The surface that the nanobody covered on its target, a HicB-like antitoxin domain-containing protein from Negativicutes, was built from β-strands, their adjoining loops and neighbouring helices. Nonpolar patches lay among many acidic side chains. All structures and outcomes described here were computed, so they are predictions of binding rather than measurements.

Target sequence: MSKYAFPAIFRWDEEEQVYDVTFPDIENCFTAGENQPEALENAADALALILCDMEDEHAVIPLPAPLDTLSAGEKGFVSLVAADTDAYREIIERENNPIKYARKQAGLNIKMLAELLGAPYRTVQEWNAGRRLPPPWVQRLIVEKIEANA

Starting nanobody: EVQLVESGGGLVQPGGSLRLSCAASGRTDSIKAMAWYRQAPGKGRELVAGIASRDYTIYADSVKGRFTISRDNAKNTLYLQMNSLRPEDTAVYYCAATQRYVGRSGHFYPNLFDYWGQGTLVTVSS

Predicted structure:
Amino acid sequence: MSKYAFPAIFRWDEEEQVYDVTFPDIENCFTAGENQPEALENAADALALILCDMEDEHAVIPLPAPLDTLSAGEKGFVSLVAADTDAYREIIERENNPIKYARKQAGLNIKMLAELLGAPYRTVQEWNAGRRLPPPWVQRLIVEKIEANA
Amino acid sequence: EVQLVESGGGLVQPGGSLRLSCAASGRTDSIKAMAWYRQAPGKGRELVAGIASRDYTIYADSVKGRFTISRDNAKNTLYLQMNSLRPEDTAVYYCAATQRYVGRSGHFYPNLFDYWGQGTLVTVSS
Repeated sequence: MSKYAFPAIFRWDEEEQVYDVTFPDIENCFTAGENQPEALENAADALALILCDMEDEHAVIPLPAPLDTLSAGEKGFVSLVAADTDAYREIIERENNPIKYARKQAGLNIKMLAELLGAPYRTVQEWNAGRRLPPPWVQRLIVEKIEANA
Repeated sequence: EVQLVESGGGLVQPGGSLRLSCAASGRTDSIKAMAWYRQAPGKGRELVAGIASRDYTIYADSVKGRFTISRDNAKNTLYLQMNSLRPEDTAVYYCAATQRYVGRSGHFYPNLFDYWGQGTLVTVSS
């Protein structure tokens, strides 16, 4: 199963001027946001991340509590938050190693990518493993080169 | 309980480099995210860089391309490699940790962090 929905409690923190977000059914899943849209976005991100960890560890994923049993206090709110762990894994892969992701989408192996870029094979091998990655602006140029030849 | 101790600060000329270390001890197996914050005299504390769960990294715009955050899980140590240092990087640098999951959205608000080091001073003299 990769799609989930869990209730989250969004409590207003007057001192920090943010919504503090917790999930009653998911221990150690929390985040914050300056306003409702940001808090909701961060909640979805945090939930997807911890659920990915739980899936990888084969942990028992609890059933969500009914929304109407929860309270967020005077200035807070409660909302369902959705997560898709398969979609999140793809986003993380693309963000953490854009070169590897683009290479795979274009059907290139490491040798073919090295030849396309005119780069040493070992350098591309290190990039593919997530090591010695070039600065983000260089990574974007490499991705554009890969995508132009797909 | 988690204890954090920073080291590696010092005086450096503009354009120079420093590597900060943060040694974590105690219940370190439950740490889910770590970050570096800094505070210049008379200013508020600001995020420099963070490592969220699954080693997702984020950086403040002012340090992108110059600073690199990394973590050695075997030594329970967080690092900050600071290159091309500028006078505006002068600050006390703090290590922070939390046992809660922090999403990759990069909103590392200080209230998410329960554990803080005492800080290490970095001075970049012009």

Residues are numbered sequentially along each chain, not by an antibody scheme. Each variant carried substitutions in the binder and was compared with the template, the best design up to that point.

## Variant 1: positions 109 and 112

Y109→H and L112→G altered the binder's CDR3 loop. Y109 had rested against target V18, A32, G33 and E34 and hydrogen-bonded to E38, while L112 had covered target F30 and T31. Predicted binding was weaker, and no reliable pose emerged. Both substitutions removed nonpolar surface, so either could have been responsible.

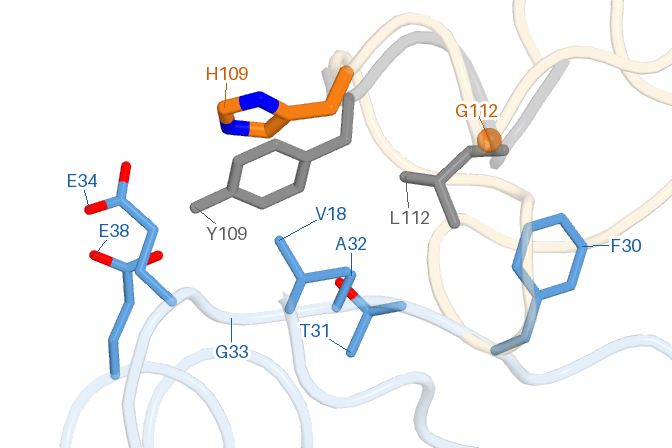
Y109→H and L112→G are laid onto the template's pose near target V18, F30 and E38, with old side chains gray, new ones orange and target residues blue. Only one of the repeated predictions is pictured each time, with dashes for its possible hydrogen bonds; the description keeps to bonds found in a majority of the models.

## Variant 2: positions 98 and 101

T98→A was paired with Y101→F in CDR3. T98 had only grazed target F30, whereas Y101 had made a backbone hydrogen bond with target N28, packed against I50 and D53, and hydrogen-bonded to D53. The calculation disfavored the pair and could not place it with confidence. Losing the tyrosine hydroxyl was a plausible cause, though it was not tested alone.

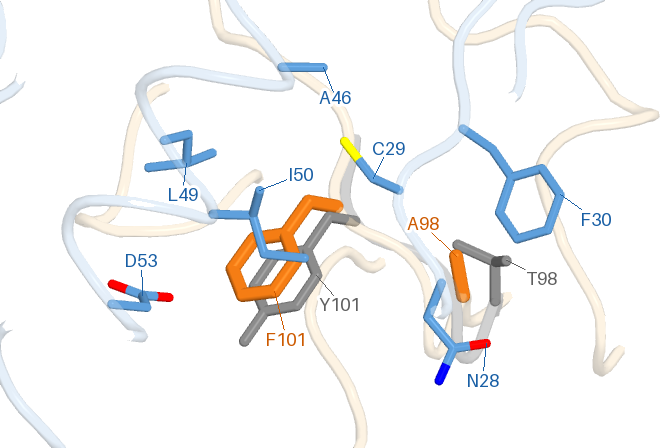
Y101→F and T98→A are shown with target N28, F30, I50 and D53.

## Variant 3: position 55

D55→G removed a CDR2 carboxylate that had no steady contact with the target. Predicted binding was essentially unchanged, and the template was retained. Glycine found no partner either, which probably explained the indifference.

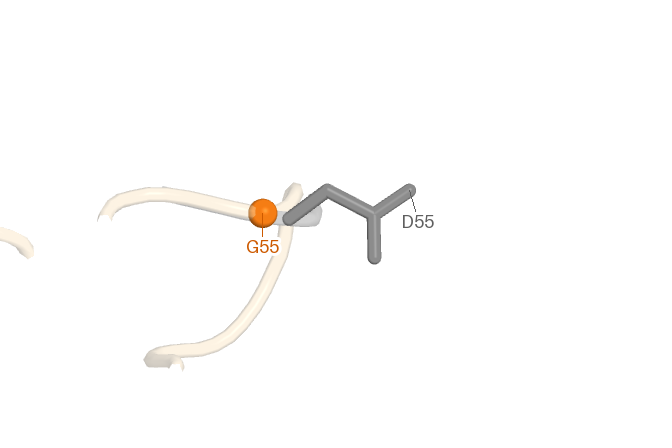
D55→G is shown with no target residue near enough to draw.

## Variant 4: position 109

Y109→W enlarged the ring that lay over target V18 and A32 to E34 and bonded to E38. The variant was expected to be a weaker binder, and its pose was uncertain. The indole may have been too bulky, and it lacked tyrosine's hydroxyl.

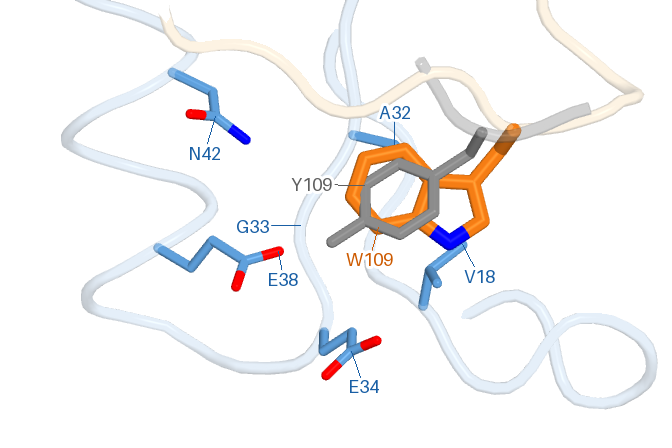
Y109→W is shown beside target V18, A32, G33 and E38.

## Variant 5: position 105

S105→T added a methyl group to a CDR3 residue whose backbone hydrogen-bonded to target D45. This variant was predicted to bind more tightly and became the template. Threonine kept the bond and also packed against D45, suggesting that it buried more surface without disturbing the loop.

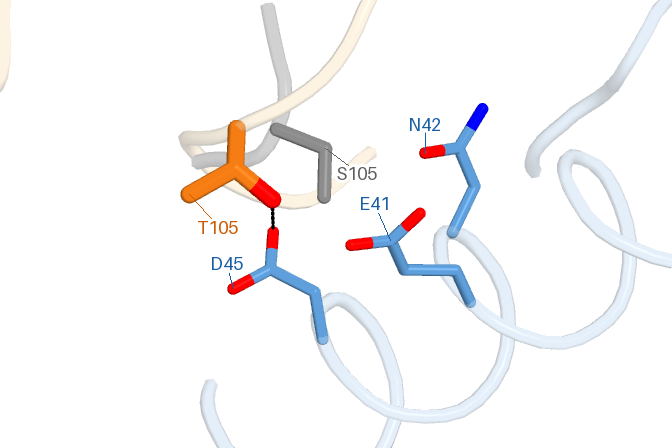
S105→T is shown against target E41, N42 and D45.

## Variant 6: position 109

Y109→R put a flexible cation in place of the ring, which in this template packed from target V18 across to E38 and hydrogen-bonded to E38 and the E34 backbone. The result was a predicted loss. Arginine formed salt bridges with target D13 and D20 and lay against E16 and V18, while binder N111 lost its contacts with E16 and D20. The new ion pairs apparently did not repay the loss of the ring and of a neighbour's contacts.

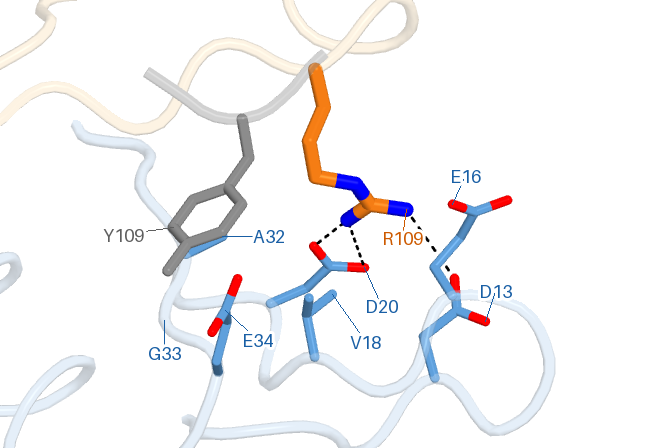
Y109→R is shown among target D13, E16, V18 and D20.

## Variant 7: positions 99 and 109

Q99→R accompanied Y109→R in CDR3. The Q99 backbone had hydrogen-bonded to target N28, and Y109 had covered the target patch around A32. Predicted binding was much weaker. With no dependable pose, contacts could not explain the size of the loss.

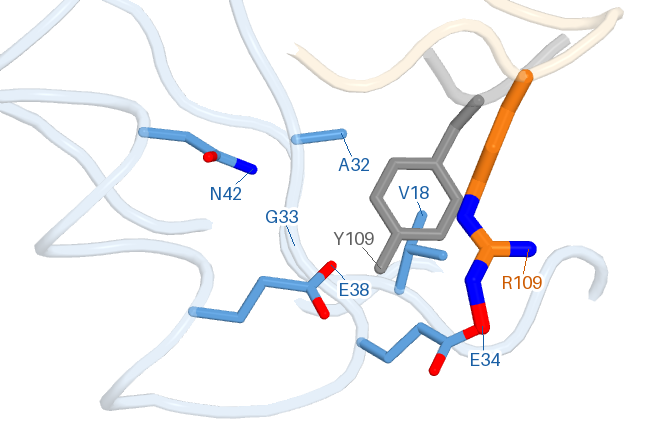
Y109→R is shown near target V18, A32, E34 and E38.

## Variant 8: positions 100 and 109

R100→S shortened a CDR3 side chain that leaned on target F30, and Y109→F removed the hydroxyl from a residue bonded to target E34 and E38. The variant was predicted to bind more weakly. Serine only brushed target N28 and F30. Phenylalanine stayed over A32 to E34 but lost both hydrogen bonds and the V18 contact. Either thinned interaction could have contributed.

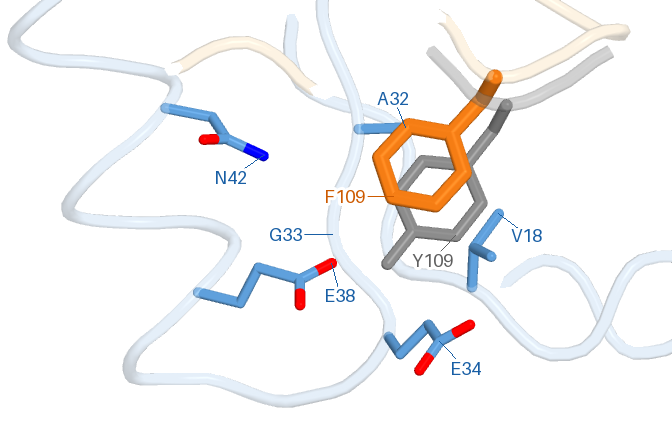
Y109→F is shown with target A32, G33, E34 and E38.

## Variant 9: positions 55 and 100

D55→G was combined with R100→N. D55 had no stable partner, and R100 had rested on target F30. The calculation favored the pair, and both were carried forward. N100 packed against target N28 as well as F30, G55 stayed out of contact, and binder R54 gained contact with target I92. Asparagine may have fitted this loop better, since D55→G alone had been neutral, though on an earlier template.

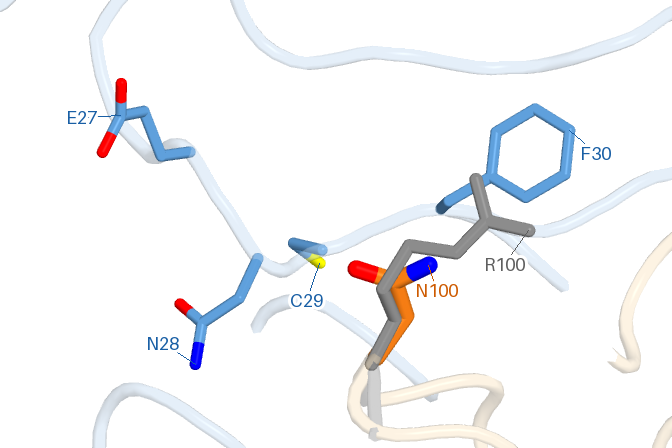
R100→N is shown beside target E27, N28, C29 and F30.

## Variant 10: positions 56 and 105

Y56→R in CDR2 came with T105→D. Y56 had scarcely reached target E95, while T105 had packed against and hydrogen-bonded to target D45. A weaker binder was predicted. R56 formed a salt bridge with E95, and D105 kept the backbone bond but sat close to both D45 and E95. Repulsion among these carboxylates may have outweighed the new bridge.

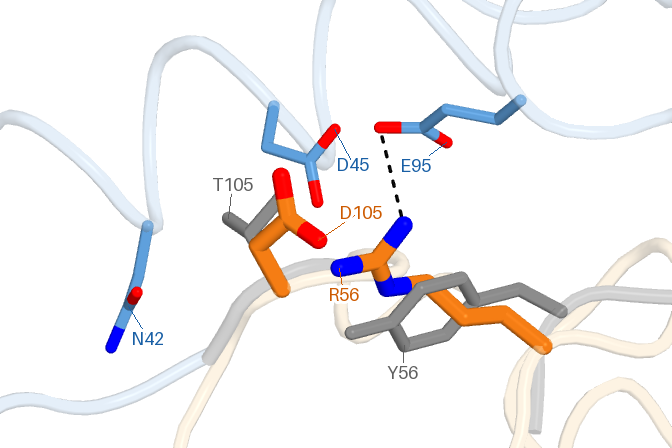
T105→D and Y56→R are shown with target N42, D45 and E95.

## Variant 11: position 109

Y109→R was made alone on the newer template, where tyrosine still covered target V18 and A32 to E34 and bonded to E38. The predicted loss was large. Arginine made only a salt bridge with target D20, and binder S53, R54 and N100 each lost packing. The ring may therefore have helped to seat distant parts of the interface.

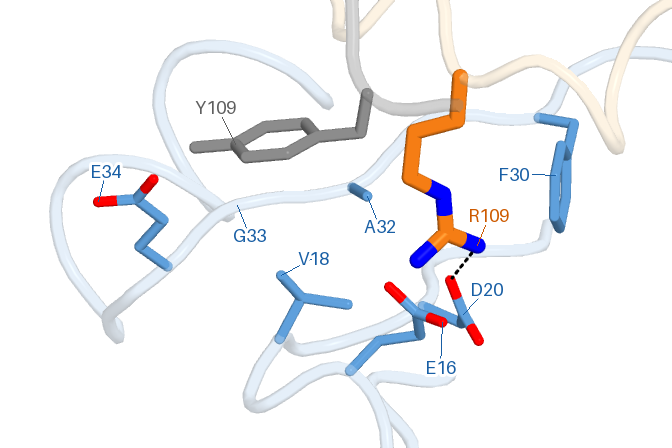
Y109→R is shown near target V18, D20 and A32.

## Variant 12: positions 56 and 109

Y56→R and Y109→R replaced two tyrosines, one skimming target E95 and the other lying over the target's A32 patch. The variant was disfavored by the calculation. The arginines bridged to target E95 and D20 respectively, but binder V102 lost its backbone bond to target T31, and binder N111 lost its bond to D20. Charge pairing again seemed a poor exchange for the existing fit.

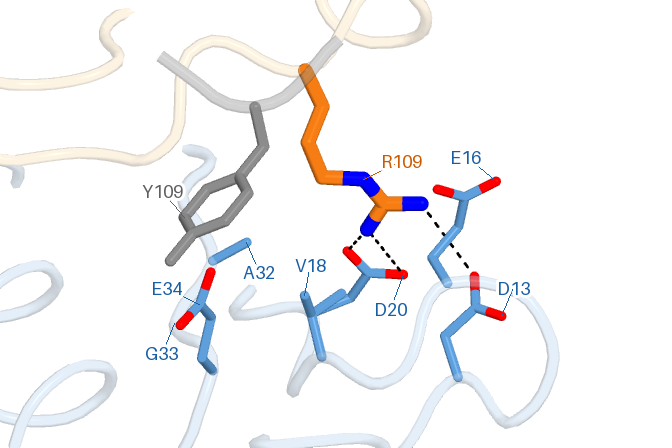
Y109→R is shown with target D13, E16, V18 and D20.

## Variant 13: positions 102 and 109

V102→L joined Y109→R in CDR3. The V102 backbone had bonded to target T31, next to the patch under Y109. This design was expected to be a far weaker binder. Leucine lost that bond and made only glancing contact with target F30, T31 and A46, while arginine paired with target D20. The longer leucine may have compounded the ring's loss by displacing the backbone.

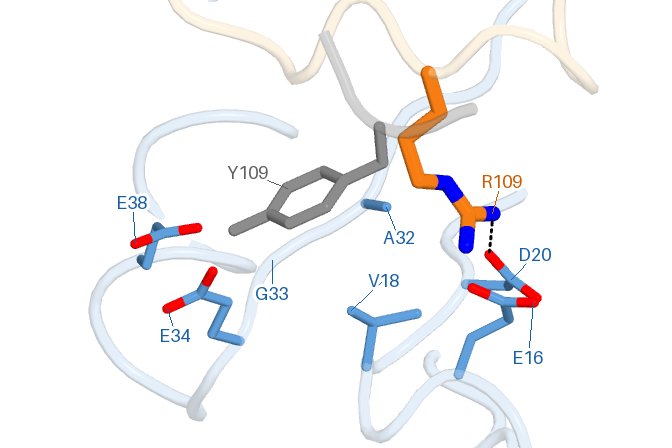
Y109→R is shown beside target V18, D20 and E38.

## Variant 14: positions 56 and 107

Y56→R was paired with H107→F in CDR3. The old residues had lightly touched target E95 and E38, respectively. Predicted binding was weaker, and the nanobody adopted a different pose. F107 lay against target N28, C29, A46, L49 and I50, while R56 just reached target A32. The new ring may have competed for the site that binder Y101 had occupied.

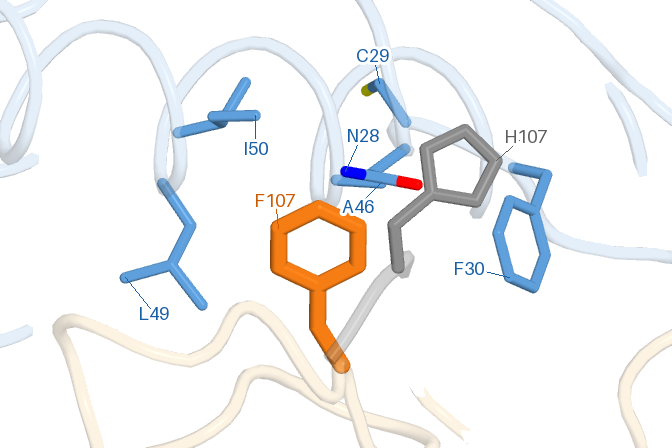
H107→F is shown near target N28, A46, L49 and I50, with the old binder laid onto the new pose.

## Variant 15: positions 105 and 108

T105→D was combined with F108→R in CDR3. T105 had packed against and bonded to target D45, whereas F108 had no lasting contact. The pair gave a predicted gain and entered the template. D105 merely brushed target N42, and R108 found no steady partner. Binder Y56 gained packing on target L49 and I92, although binder S53 and R54 lost those respective contacts and binder R104 lost its salt bridge to D45.

The contacts did not clearly explain the gain. Unlike in variant 10, the aspartate was not crowded by target carboxylates, which may have made it tolerable.

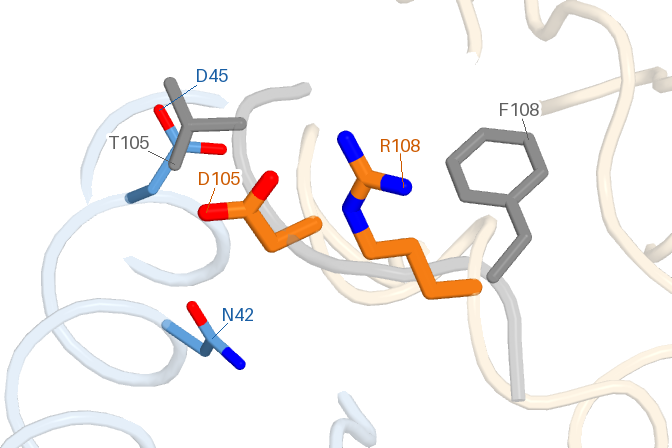
T105→D and F108→R are shown with target N42 and D45.

## Variant 16: positions 105 and 112

D105→T came with L112→A. D105 had grazed target N42, and L112 had rested on target T31. The variant was predicted to bind more weakly. Threonine hydrogen-bonded to N42, alanine touched target F30, and binder R104 regained its bridge to target D45. However, binder V102 and Y109 lost their bonds to target T31 and E34. Leucine may have braced the loop, but its effect was not isolated.

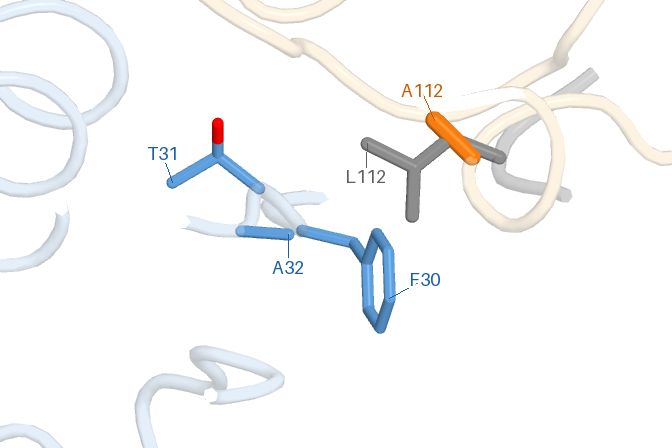
L112→A is shown beside target F30, T31 and A32.

## Variant 17: position 109

Y109→R replaced a ring that now covered target V18, A32 and G33 and bonded to the E34 backbone. The calculation disfavored it. Arginine retained only the A32 contact, and binder D105 came near the like charge of target E38. Lost ring packing was again the likely cause.

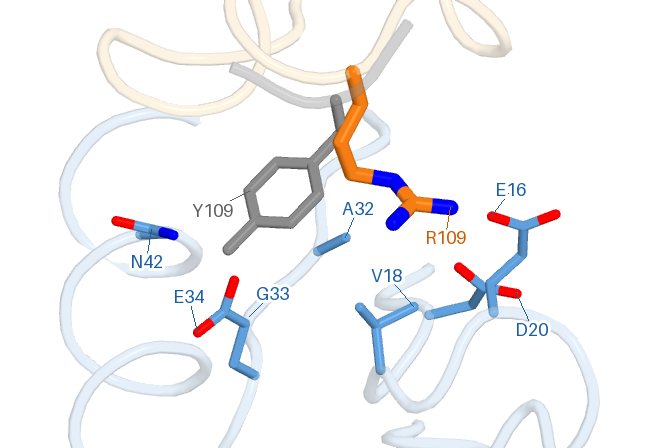
Y109→R is shown among target V18, A32, G33 and E34.

## The resulting design

Variant 15 was the best design overall. It carried D55→G, R100→N, S105→D and F108→R, and was predicted to bind far more tightly than the starting nanobody, in a confidently modelled pose.

Final sequence: EVQLVESGGGLVQPGGSLRLSCAASGRTDSIKAMAWYRQAPGKGRELVAGIASRGYTIYADSVKGRFTISRDNAKNTLYLQMNSLRPEDTAVYYCAATQNYVGRDGHRYPNLFDYWGQGTLVTVSS

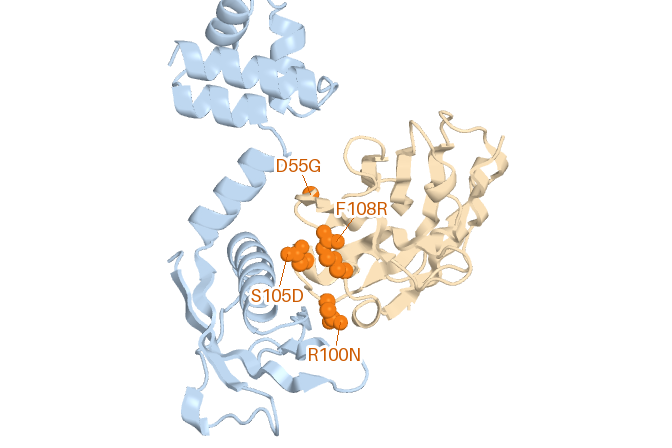
The final complex is shown with the target pale blue, the binder pale orange and the side chains that differ from the start as orange spheres.

The predictions favored an interface carried by two CDR3 tyrosines. Binder Y101 paired its backbone with target N28 and F30, packed against L49 and I50, and bonded to D53. Binder Y109 covered target V18, A32 and G33, and every variant replacing it was disfavored. Around them, the favored design had a compact amide at binder position 100, valine at 102 and leucine at 112, although these positions were only tested in pairs of substitutions.

Positive charge was accommodated on the helices, where binder R54 bridged to target D53 and D56 and binder R104 to target E95, though neither arginine was varied. Binder Y56 supplied aromatic packing on target L49 and I92. At position 105, threonine was favored over serine, and aspartate only alongside R108. The predictions argued against crowding the target's carboxylates with another, and above all against trading the well-packed tyrosine at 109 for arginine, even where it could form salt bridges.